# Side-chain swaps in an antibody Fv against a Vibrio UPF0231 protein

The target was DLR70_12980, a UPF0231 family protein from Vibrio. The modelled binding site covered several strands and the adjoining helices and loops, where hydrophobic side chains lay among polar and acidic ones.

Target sequence: MEFEFIKNTLLGEYAVRCNMEHQIVGRWLQEEIGQDLDKLNQVLVLIDKAEQSPAQEFLWTGREISLLVQGDEITVQDNALAYESEHELETDFALYDSESIAACGREDFVALLTQWQSFIQNQGRL

Starting Fv: VH: EVQLVQSGAEVKKPGSSVKVSCKASGGSFSDYAISWVRQAPGQGLEWMGVIALLNGFTNYAQKFQGRVTITADESTSTAYMELSSLRSEDTAVYYCARGDQYIVSKSFDYWGQGTLVTVSS VL: NFMLTQPHSVSESPGKTVTISCTRSSGKKKIKNVQWYQQRPGSAPTTVIYENSKRPSGVPDRFSGSIDSSSNSASLTISGLKTEDEADYYCQSLDALLLRYVFGGGTKLTVL

Predicted structure:
């Protein structure tokens, strides 16, 4: 997973851009976490608990985008997709674009969150 | 300690609505999810829906979709369940129950005392 | 949506062992995230098993839970049965992606 943090100096806004396969991850970080470092810490704690209990599924519910964490895998999913998918997902999972769902490893996701935290705490300075 | 206290029993006519409250005391209200579960006389437990309190996410059992609305008021630490278009088969004890909004495999750790709703003509 | 099927009733003598089954309806998805609740008449349910097999604090170790993936079922086992165990027992499972909980129909345990 590749990512870039952006401060729009004219608008005073912070943004994140991810690679094509992980676009929803960037949206989730920007829209569901933003600059709320308490929420960011809640997610980090949840990921750590998931590592300690790899058989258990952990859910972080966002307003529009949620995380499903099991073991070392994080799935980031648009809530609209979860509501529409009352049947088991099959090979059709690969037909959804990265704007609706993506998966990434724990290490990559934690690196994203910790670097975002540093970026925000440094007022957008790289 | 944590307590969930529900509003009192209600008698309703068919076609009306009922709104049951569930006030949480102790702990941080927004860290949890509140589910509503009902039990008709002599019947089993039936999950109705949930609200995740941090962000207001709601989901409902298909049976109740369109008739149930679950809301919360953080300032009063109170969750609400409103059931509309009441029928006699909606006569039941309605429970609120607290769950973890993150760990889907955890149980409902605290239950309200239950609210009897009787629907009769 | 899925259903959880439990026997309507079970009975056993004090000191013996009883097992209550909970079978998920047919489909591709496996049973997971199972809780078990005990309910006595006139009371709200209380948890006896969560996360398939874990006991809350204060629940005796004679209560145990398990999953059998081959039969797509969960089981609550109560050993050293006591008259105070006479109650209704409900299994519960959920689809994590939807935060939708499903209860089994319930099992009345009688201790003779």
């Amino acid at each position: 997973m590749e990512f870039e943090f952006i401060k729009n100096t004219l608008l005073g806004e912070y943004a994140v851009r991810c690679n094509m396969e992980h676009q929803i991850v960037g949206r989730w970080l920007q829209e569901e976490i933003g600059q709320d470092l308490d929420k960011l810490n809640q997610v980090l704690v949840l990921i750590d608990k998931a590592e300690q209990s790899p058989a258990q599924e952990f859910l972080w519910t966002g307003r529009e985008i949620s995380l499903l964490v099991q073991g070392d895998e994080i799935t980031v999913q648009d809530n609209a997709l979860a509501y529409e998918s009352e049947h088991e997902l099959e090979t059709d999972f690969a037909l959804y674009d990265s704007e609706s769902i993506a998966a990434c490893g724990r290490e990559d996701f934690v690196a994203l969150l910790t670097q975002w935290q540093s970026f925000i705490q440094n007022q957008g300075r790289l | 300690e944590v307590q969930l206290v529900q509003s009192g029993a209600e008698v309703k006519k068919p076609g009306s609505s009922v709104k049951v409250s569930c006030k949480a005391s102790g702990g941080s209200f927004s860290d949890y999810a509140i589910s509503w579960v009902r039990q008709a006389p002599g019947q089993g437990l039936e999950w109705m829906g949930v609200i995740a309190l941090l962000n207001g996410f709601t989901n409902y059992a298909q049976k109740f979709q369109g008739r149930v609305t679950i809301t919360a008021d953080e300032s009063t630490s109170t969750a609400y369940m409103e059931l509309s278009s009441l029928r006699s088969e909606d006569t039941a004890v309605y429970y609120c129950a607290r769950g973890d909004q993150y760990i889907v495999s955890k149980s409902f750790d605290y239950w309200g005392q239950g609210t009897l709703v009787t629907v009769s003509s | 949506n899925f259903m959880l099927t439990q026997p309507h009733s079970v009975s056993e003598s004090p000191g013996k062992t009883v097992t209550i089954s909970c079978t998920r309806s047919s489909g591709k998805k496996k049973i997971k995230n199972v809780q078990w609740y005990q309910q006595r008449p006139g009371s709200a349910p209380t948890t006896v098993i969560y996360e398939n097999s874990k006991r809350p604090s204060g629940v005796p170790d004679r209560f145990s839970g398990s999953i059998d993936s081959s039969s797509n079922s969960a089981s609550l086992t109560i050993s050293g049965l006591k008259t105070e165990d006479e109650a209704d027992y409900y299994c519960q499972s959920l689809d994590a992606l939807l935060l939708r909980y499903v209860f089994g129909g319930g099992t009345k345990l009688t201790v003779l």

All structures and binding effects described here were computed, and experiments might show something different. Antibody residues are marked VH or VL and numbered sequentially along each chain, while residues without a chain label belong to the target. Each step applied one or more swaps to the incumbent, the best design up to that point, and was judged against it.

## CDR-L1 and its acidic neighbours

Step 1 made the swap VL K32->L, replacing a lysine that lay against E57 and formed a salt bridge with it. Predicted affinity was essentially unchanged, and the starting design remained the incumbent. The leucine only grazed E57, while VH T58 lost its backbone hydrogen bond to Y83 and VL K29 lost contact with E88. The salt bridge apparently added little, as is common when the cost of shedding water offsets the attraction between charges.

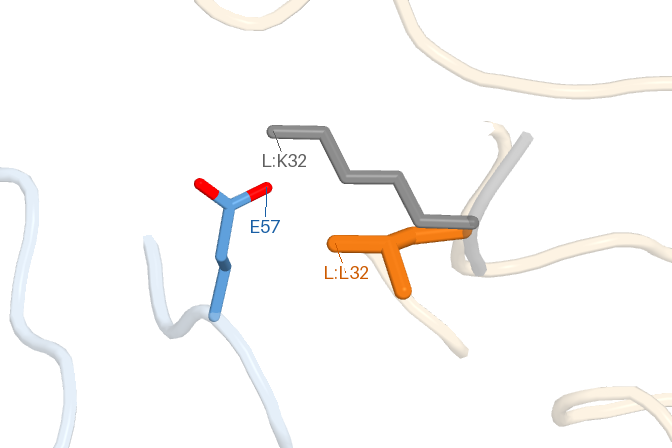
VL K32->L is shown beside E57, with the old side chain in gray, the new one in orange and the target in blue. Throughout, dashed lines are the polar contacts of just the one model drawn; the text follows the consensus of the predictions, so the two can differ.

In step 2, VL K28->N replaced a lysine in marginal contact with E88. The predicted effect was neutral, so the swap was not kept. The asparagine formed a hydrogen bond to E90, but VL K29 no longer rested on E88, and the gain and loss may have cancelled.

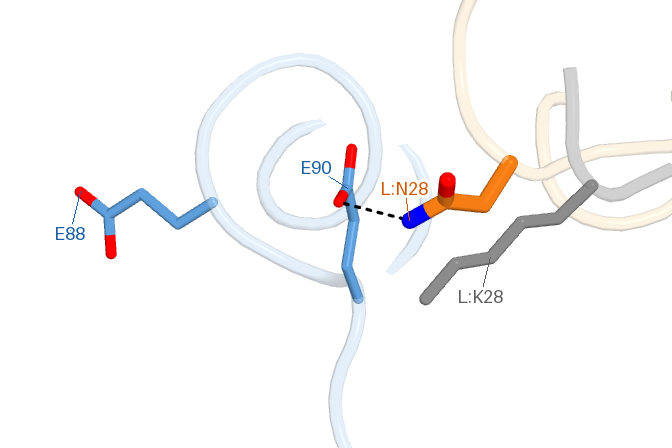
VL K28->N is shown with target residues E88 and E90.

## The helical face and the nearby strand

Step 3 combined VH Q101->I/VL L98->V. The glutamine in CDR-H3 had brushed L59 and T61, and the leucine in CDR-L3 had brushed A82 and S85. Predicted binding stayed about the same, and the incumbent was retained. The isoleucine remained loosely engaged, whereas the valine settled against N79 and A82. The Fv also shifted, bringing VH L54 against Q42 and VH I103 against Q56, while VH N59 replaced VH T58 as the hydrogen-bond partner of Y83. VH Y102 lost its contacts with Q42 and W60, so the shift seemed to trade interactions of similar worth.

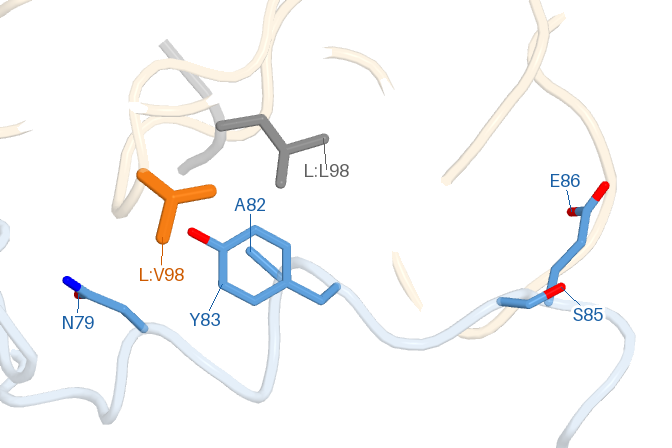
VL L98->V is shown with target residues N79, A82, Y83, S85 and E86.

Step 4 introduced VH S28->T/VH N59->W. The serine in CDR-H1 had no consistent target contact, and the asparagine in CDR-H2 only just reached Y83. Predicted affinity increased, and this variant became the incumbent. The tryptophan lay across N79, A82 and Y83, while the threonine still made no lasting contact. VH F57 gained contact with R63, although the hydrogen bonds from VH N55 to T61 and VH Y102 to Q42 disappeared, as did the contact of VL K29 with E88. Covering the helix with a broad indole ring was the likelier source of the gain, but neither swap was tested alone.

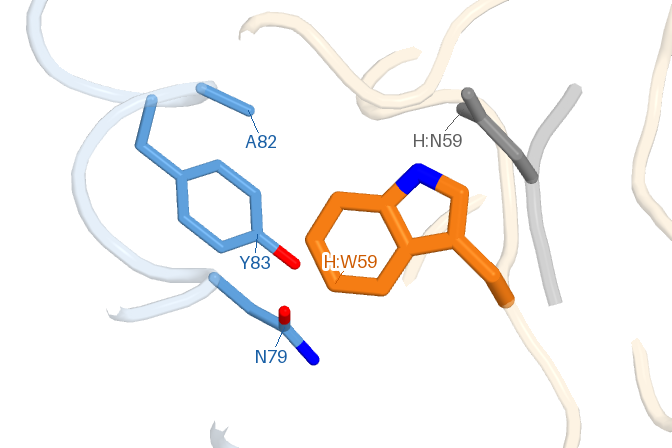
VH N59->W is shown with target residues N79, A82 and Y83.

## The stretch from Q56 to T61

In step 5, VH N55->D/VH S105->D altered an asparagine that lightly touched W60 and a serine that lightly touched Q56 and E57. Predicted binding was much weaker, and the pair was discarded. The Fv could not be placed reliably on the target, so no new contacts could be assigned. Added negative charge may have been repelled by this acidic protein, particularly near E57, though the share of each aspartate was unknown.

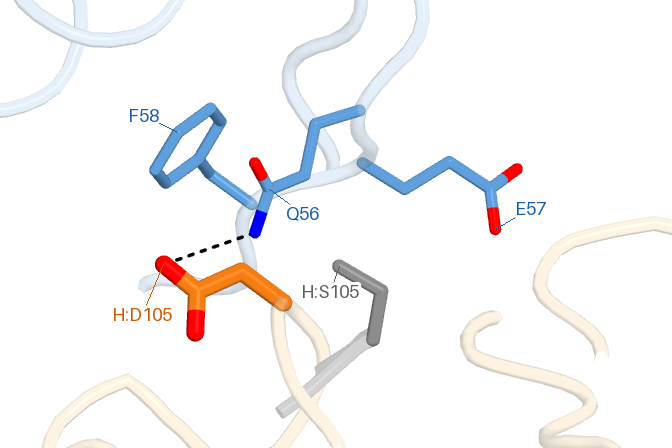
VH S105->D is shown with target residues Q56, E57 and F58.

Step 6, VL K32->T, again replaced the lysine that leaned on E57 and paired with its charge. There was no appreciable change in predicted affinity, and the lysine stayed. The threonine scarcely reached E57. Elsewhere, VH N55 met W60 and regained its hydrogen bond to T61, VH Y102 regained its bond to Q42, and VH F57 left R63. Together with step 1, this suggested that the salt bridge was dispensable.

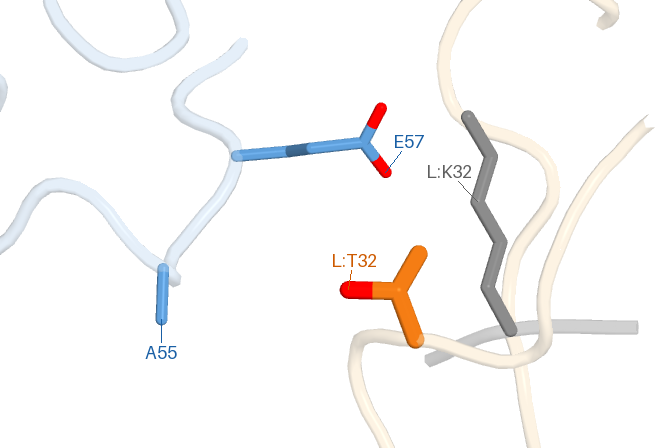
VL K32->T is shown with target residues A55 and E57.

Step 7 tested VH A52->Y at a CDR-H2 alanine that had no stable contact with the target. The predicted effect was positive, and the tyrosine was carried forward. Its side chain rested on T61, and VL L98 came into contact with A82, while VH Y102 lost its packing against W60 and VL K32 its packing against E57. The ring probably filled space that the alanine methyl group had left open.

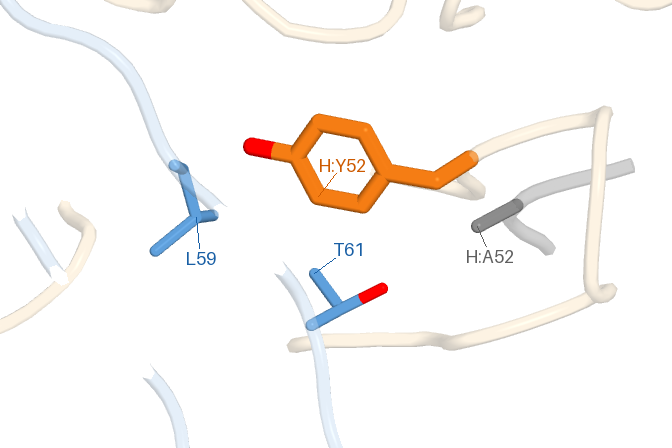
VH A52->Y is shown with target residues L59 and T61.

Step 8 applied VH Y52->D/VH I103->K, replacing the tyrosine on T61 and a CDR-H3 isoleucine that sat against Q56 and F58. Predicted affinity decreased sharply, leaving the incumbent in place. The modelled complex was too uncertain for its contacts to be read. Both swaps put a charge where an uncharged side chain had packed, which plausibly carried a desolvation cost, but their effects could not be separated.

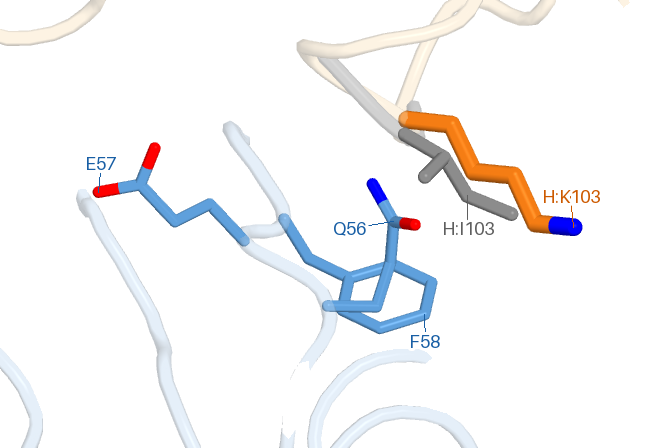
VH I103->K is shown with target residues Q56, E57 and F58.

## CDR-H3, CDR-H2 and CDR-L3 around the target strands

In step 9, VH Y102->V replaced a tyrosine that contacted L46 through its side chain and hydrogen-bonded to L59 backbone to backbone. Predicted binding was comparable, and the incumbent kept its tyrosine. The valine preserved both interactions and also touched F58. This position appeared to need strand pairing and some hydrophobic contact more than an aromatic ring.

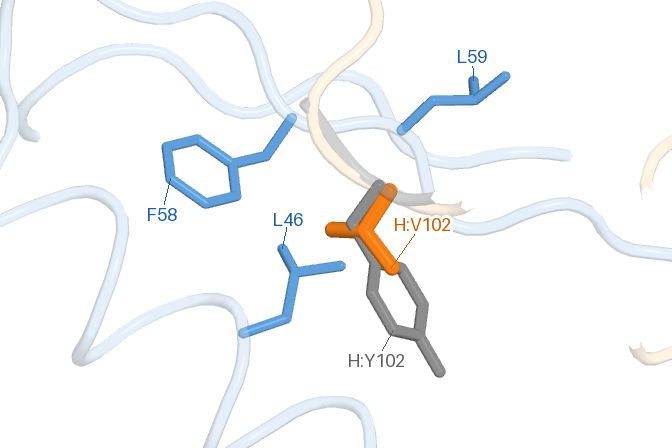
VH Y102->V is shown with target residues L46, F58 and L59.

Step 10 paired VH Y52->I/VL A96->I, at residues that had rested on T61 and L68, respectively. Predicted affinity was lower, and neither swap was adopted. VH I52 still contacted T61, and VL I96 reached E57 as well as L68, but VL L98 lost contact with A82. Isoleucine may have been a poor substitute for the flat ring, or the extra bulk may have displaced CDR-L3. The paired swaps left both readings open.

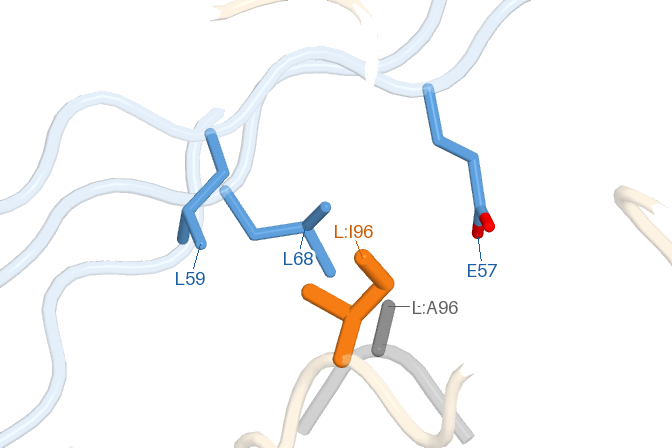
VL A96->I is shown with target residues E57, L59 and L68.

Step 11 made the swap VH V104->M. The valine had nestled against E57 and L59, with a main-chain hydrogen bond to the E57 backbone. The predicted effect was negative, so valine was retained. Methionine kept only the L59 contact. The light chain also lost the hydrogen bonds from VL L97 to Q77 and VL R100 to A82, along with the packing of VL L98 against A82. A short, beta-branched residue probably suited the strand pairing better than a long, flexible one.

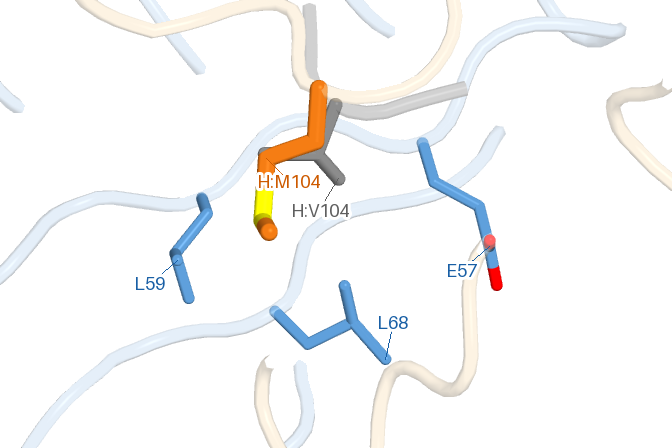
VH V104->M is shown with target residues E57, L59 and L68.

In step 12, VH Y52->V/VH Y102->V replaced both the tyrosine on T61 and the tyrosine that engaged L46 and the L59 backbone. The variant had far lower predicted affinity and was set aside. The valines maintained those local contacts, but VH I103 left Q56, VH V104 lost its backbone bond to E57, and VL L98 left A82. Because VH Y102->V alone had been neutral, the likely cause was the loss of VH Y52, either by itself or in combination with the other swap.

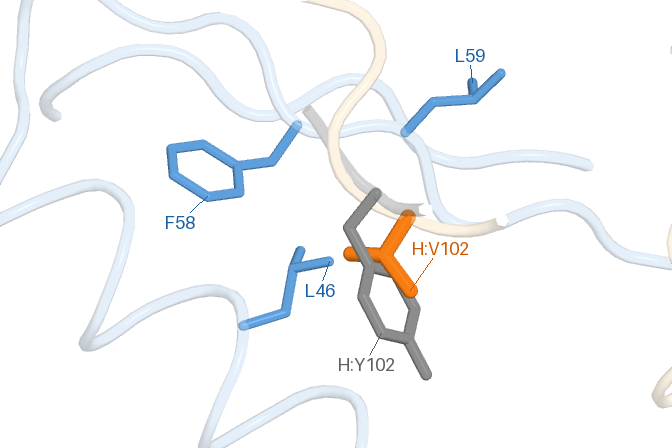
VH Y102->V is shown among target residues L46, F58 and L59.

Step 13 tested VH S105->V at a serine that now lay against E57 and hydrogen-bonded to its backbone. Predicted binding was weaker, and the serine was kept. The valine made only glancing contact with E57, and the hydrogen bond was gone. The position seemed to suit a small, neutral side chain with a hydroxyl group, a reading also compatible with step 5.

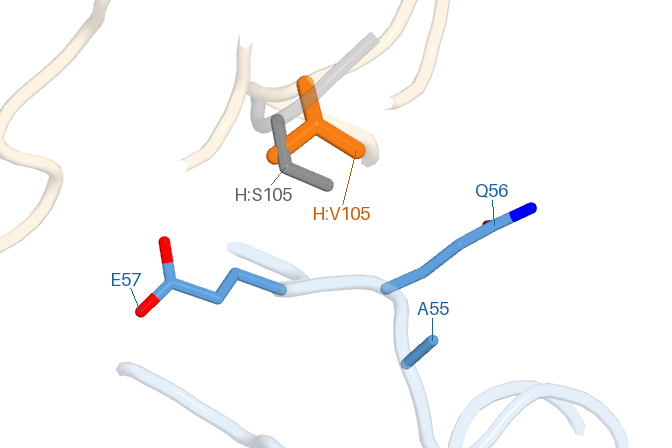
VH S105->V is shown with target residues A55, Q56 and E57.

Step 14, VH Y52->E, changed only the tyrosine that covered T61. Predicted affinity decreased, and the incumbent stood. The glutamate found no steady partner, while VH Y102 regained W60 and VL L99 took over from VL L98 against A82. Since alanine also ranked below tyrosine, as did the paired swaps containing aspartate, isoleucine or valine, a large aromatic ring was probably what suited this position.

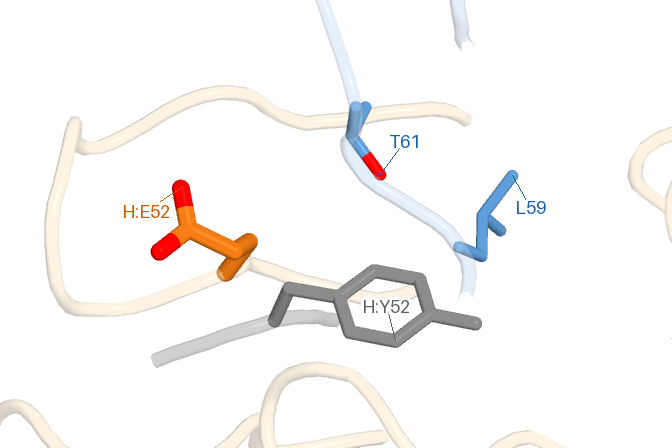
VH Y52->E is shown with target residues L59 and T61.

In step 15, VL L94->F replaced a CDR-L3 leucine with no persistent target contact. Predicted binding was much stronger, and the variant became the incumbent. The phenylalanine itself only skimmed L59. Elsewhere, VL N33 packed against E57 and the VL A96 backbone gained a hydrogen bond to Q77, while VL R100 lost its bond to the A82 backbone. The ring's direct contact did not explain so large an effect, though it may have braced the surrounding loops.

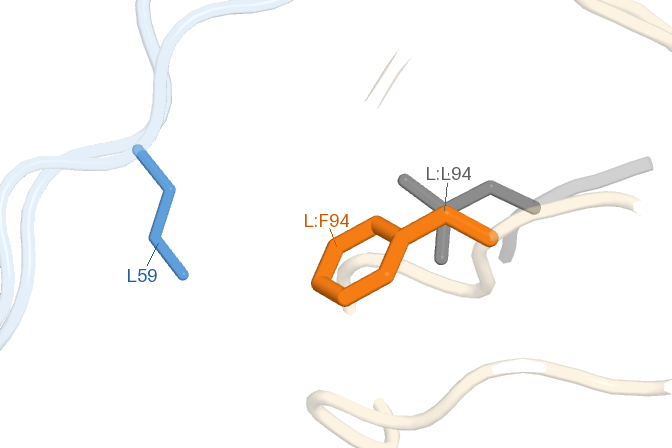
VL L94->F is shown with target residue L59.

## The interface as a whole

The best design overall carried VH S28->T/VH A52->Y/VH N59->W/VL L94->F. Its predicted affinity was far higher than that of the starting Fv, and its interface was modelled with confidence.

Final Fv: VH: EVQLVQSGAEVKKPGSSVKVSCKASGGTFSDYAISWVRQAPGQGLEWMGVIYLLNGFTWYAQKFQGRVTITADESTSTAYMELSSLRSEDTAVYYCARGDQYIVSKSFDYWGQGTLVTVSS VL: NFMLTQPHSVSESPGKTVTISCTRSSGKKKIKNVQWYQQRPGSAPTTVIYENSKRPSGVPDRFSGSIDSSSNSASLTISGLKTEDEADYYCQSFDALLLRYVFGGGTKLTVL

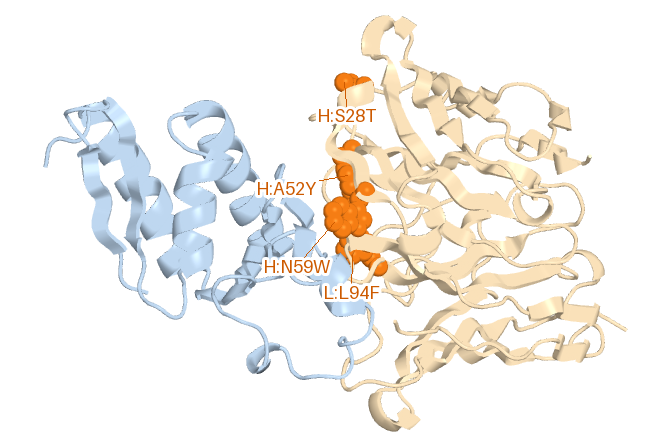
The final complex is shown with the target in pale blue, the Fv in pale orange and the side chains that differ from the start as orange spheres.

The predictions favored a binder whose CDR-H3 paired with the target backbone, through VH Y102 at L59 and VH V104 at E57. Along that stretch, VH position 102 accepted tyrosine or valine, VH I103 supplied hydrophobic contact with Q56 and F58, and compact VH V104 and hydroxyl-bearing VH S105 were preferred to their replacements. Around this core, the favored designs placed aromatic side chains at VH position 52 over T61, at VL position 94 near L59 and, with less direct evidence, at VH position 59 over N79, A82 and Y83. The light chain added hydrophobic packing from CDR-L3, hydrogen bonds to E57 and Q77, and a salt bridge from VL R100 to E86, whereas the lysines at VL positions 28 and 32 were each replaceable.

The predictions argued against giving up the ring at VH position 52, lengthening VH V104 to methionine or exchanging VH S105 for valine. They also disfavored new charges in CDR-H2 and CDR-H3 facing the stretch from Q56 to T61, where every variant that added one had lower predicted affinity.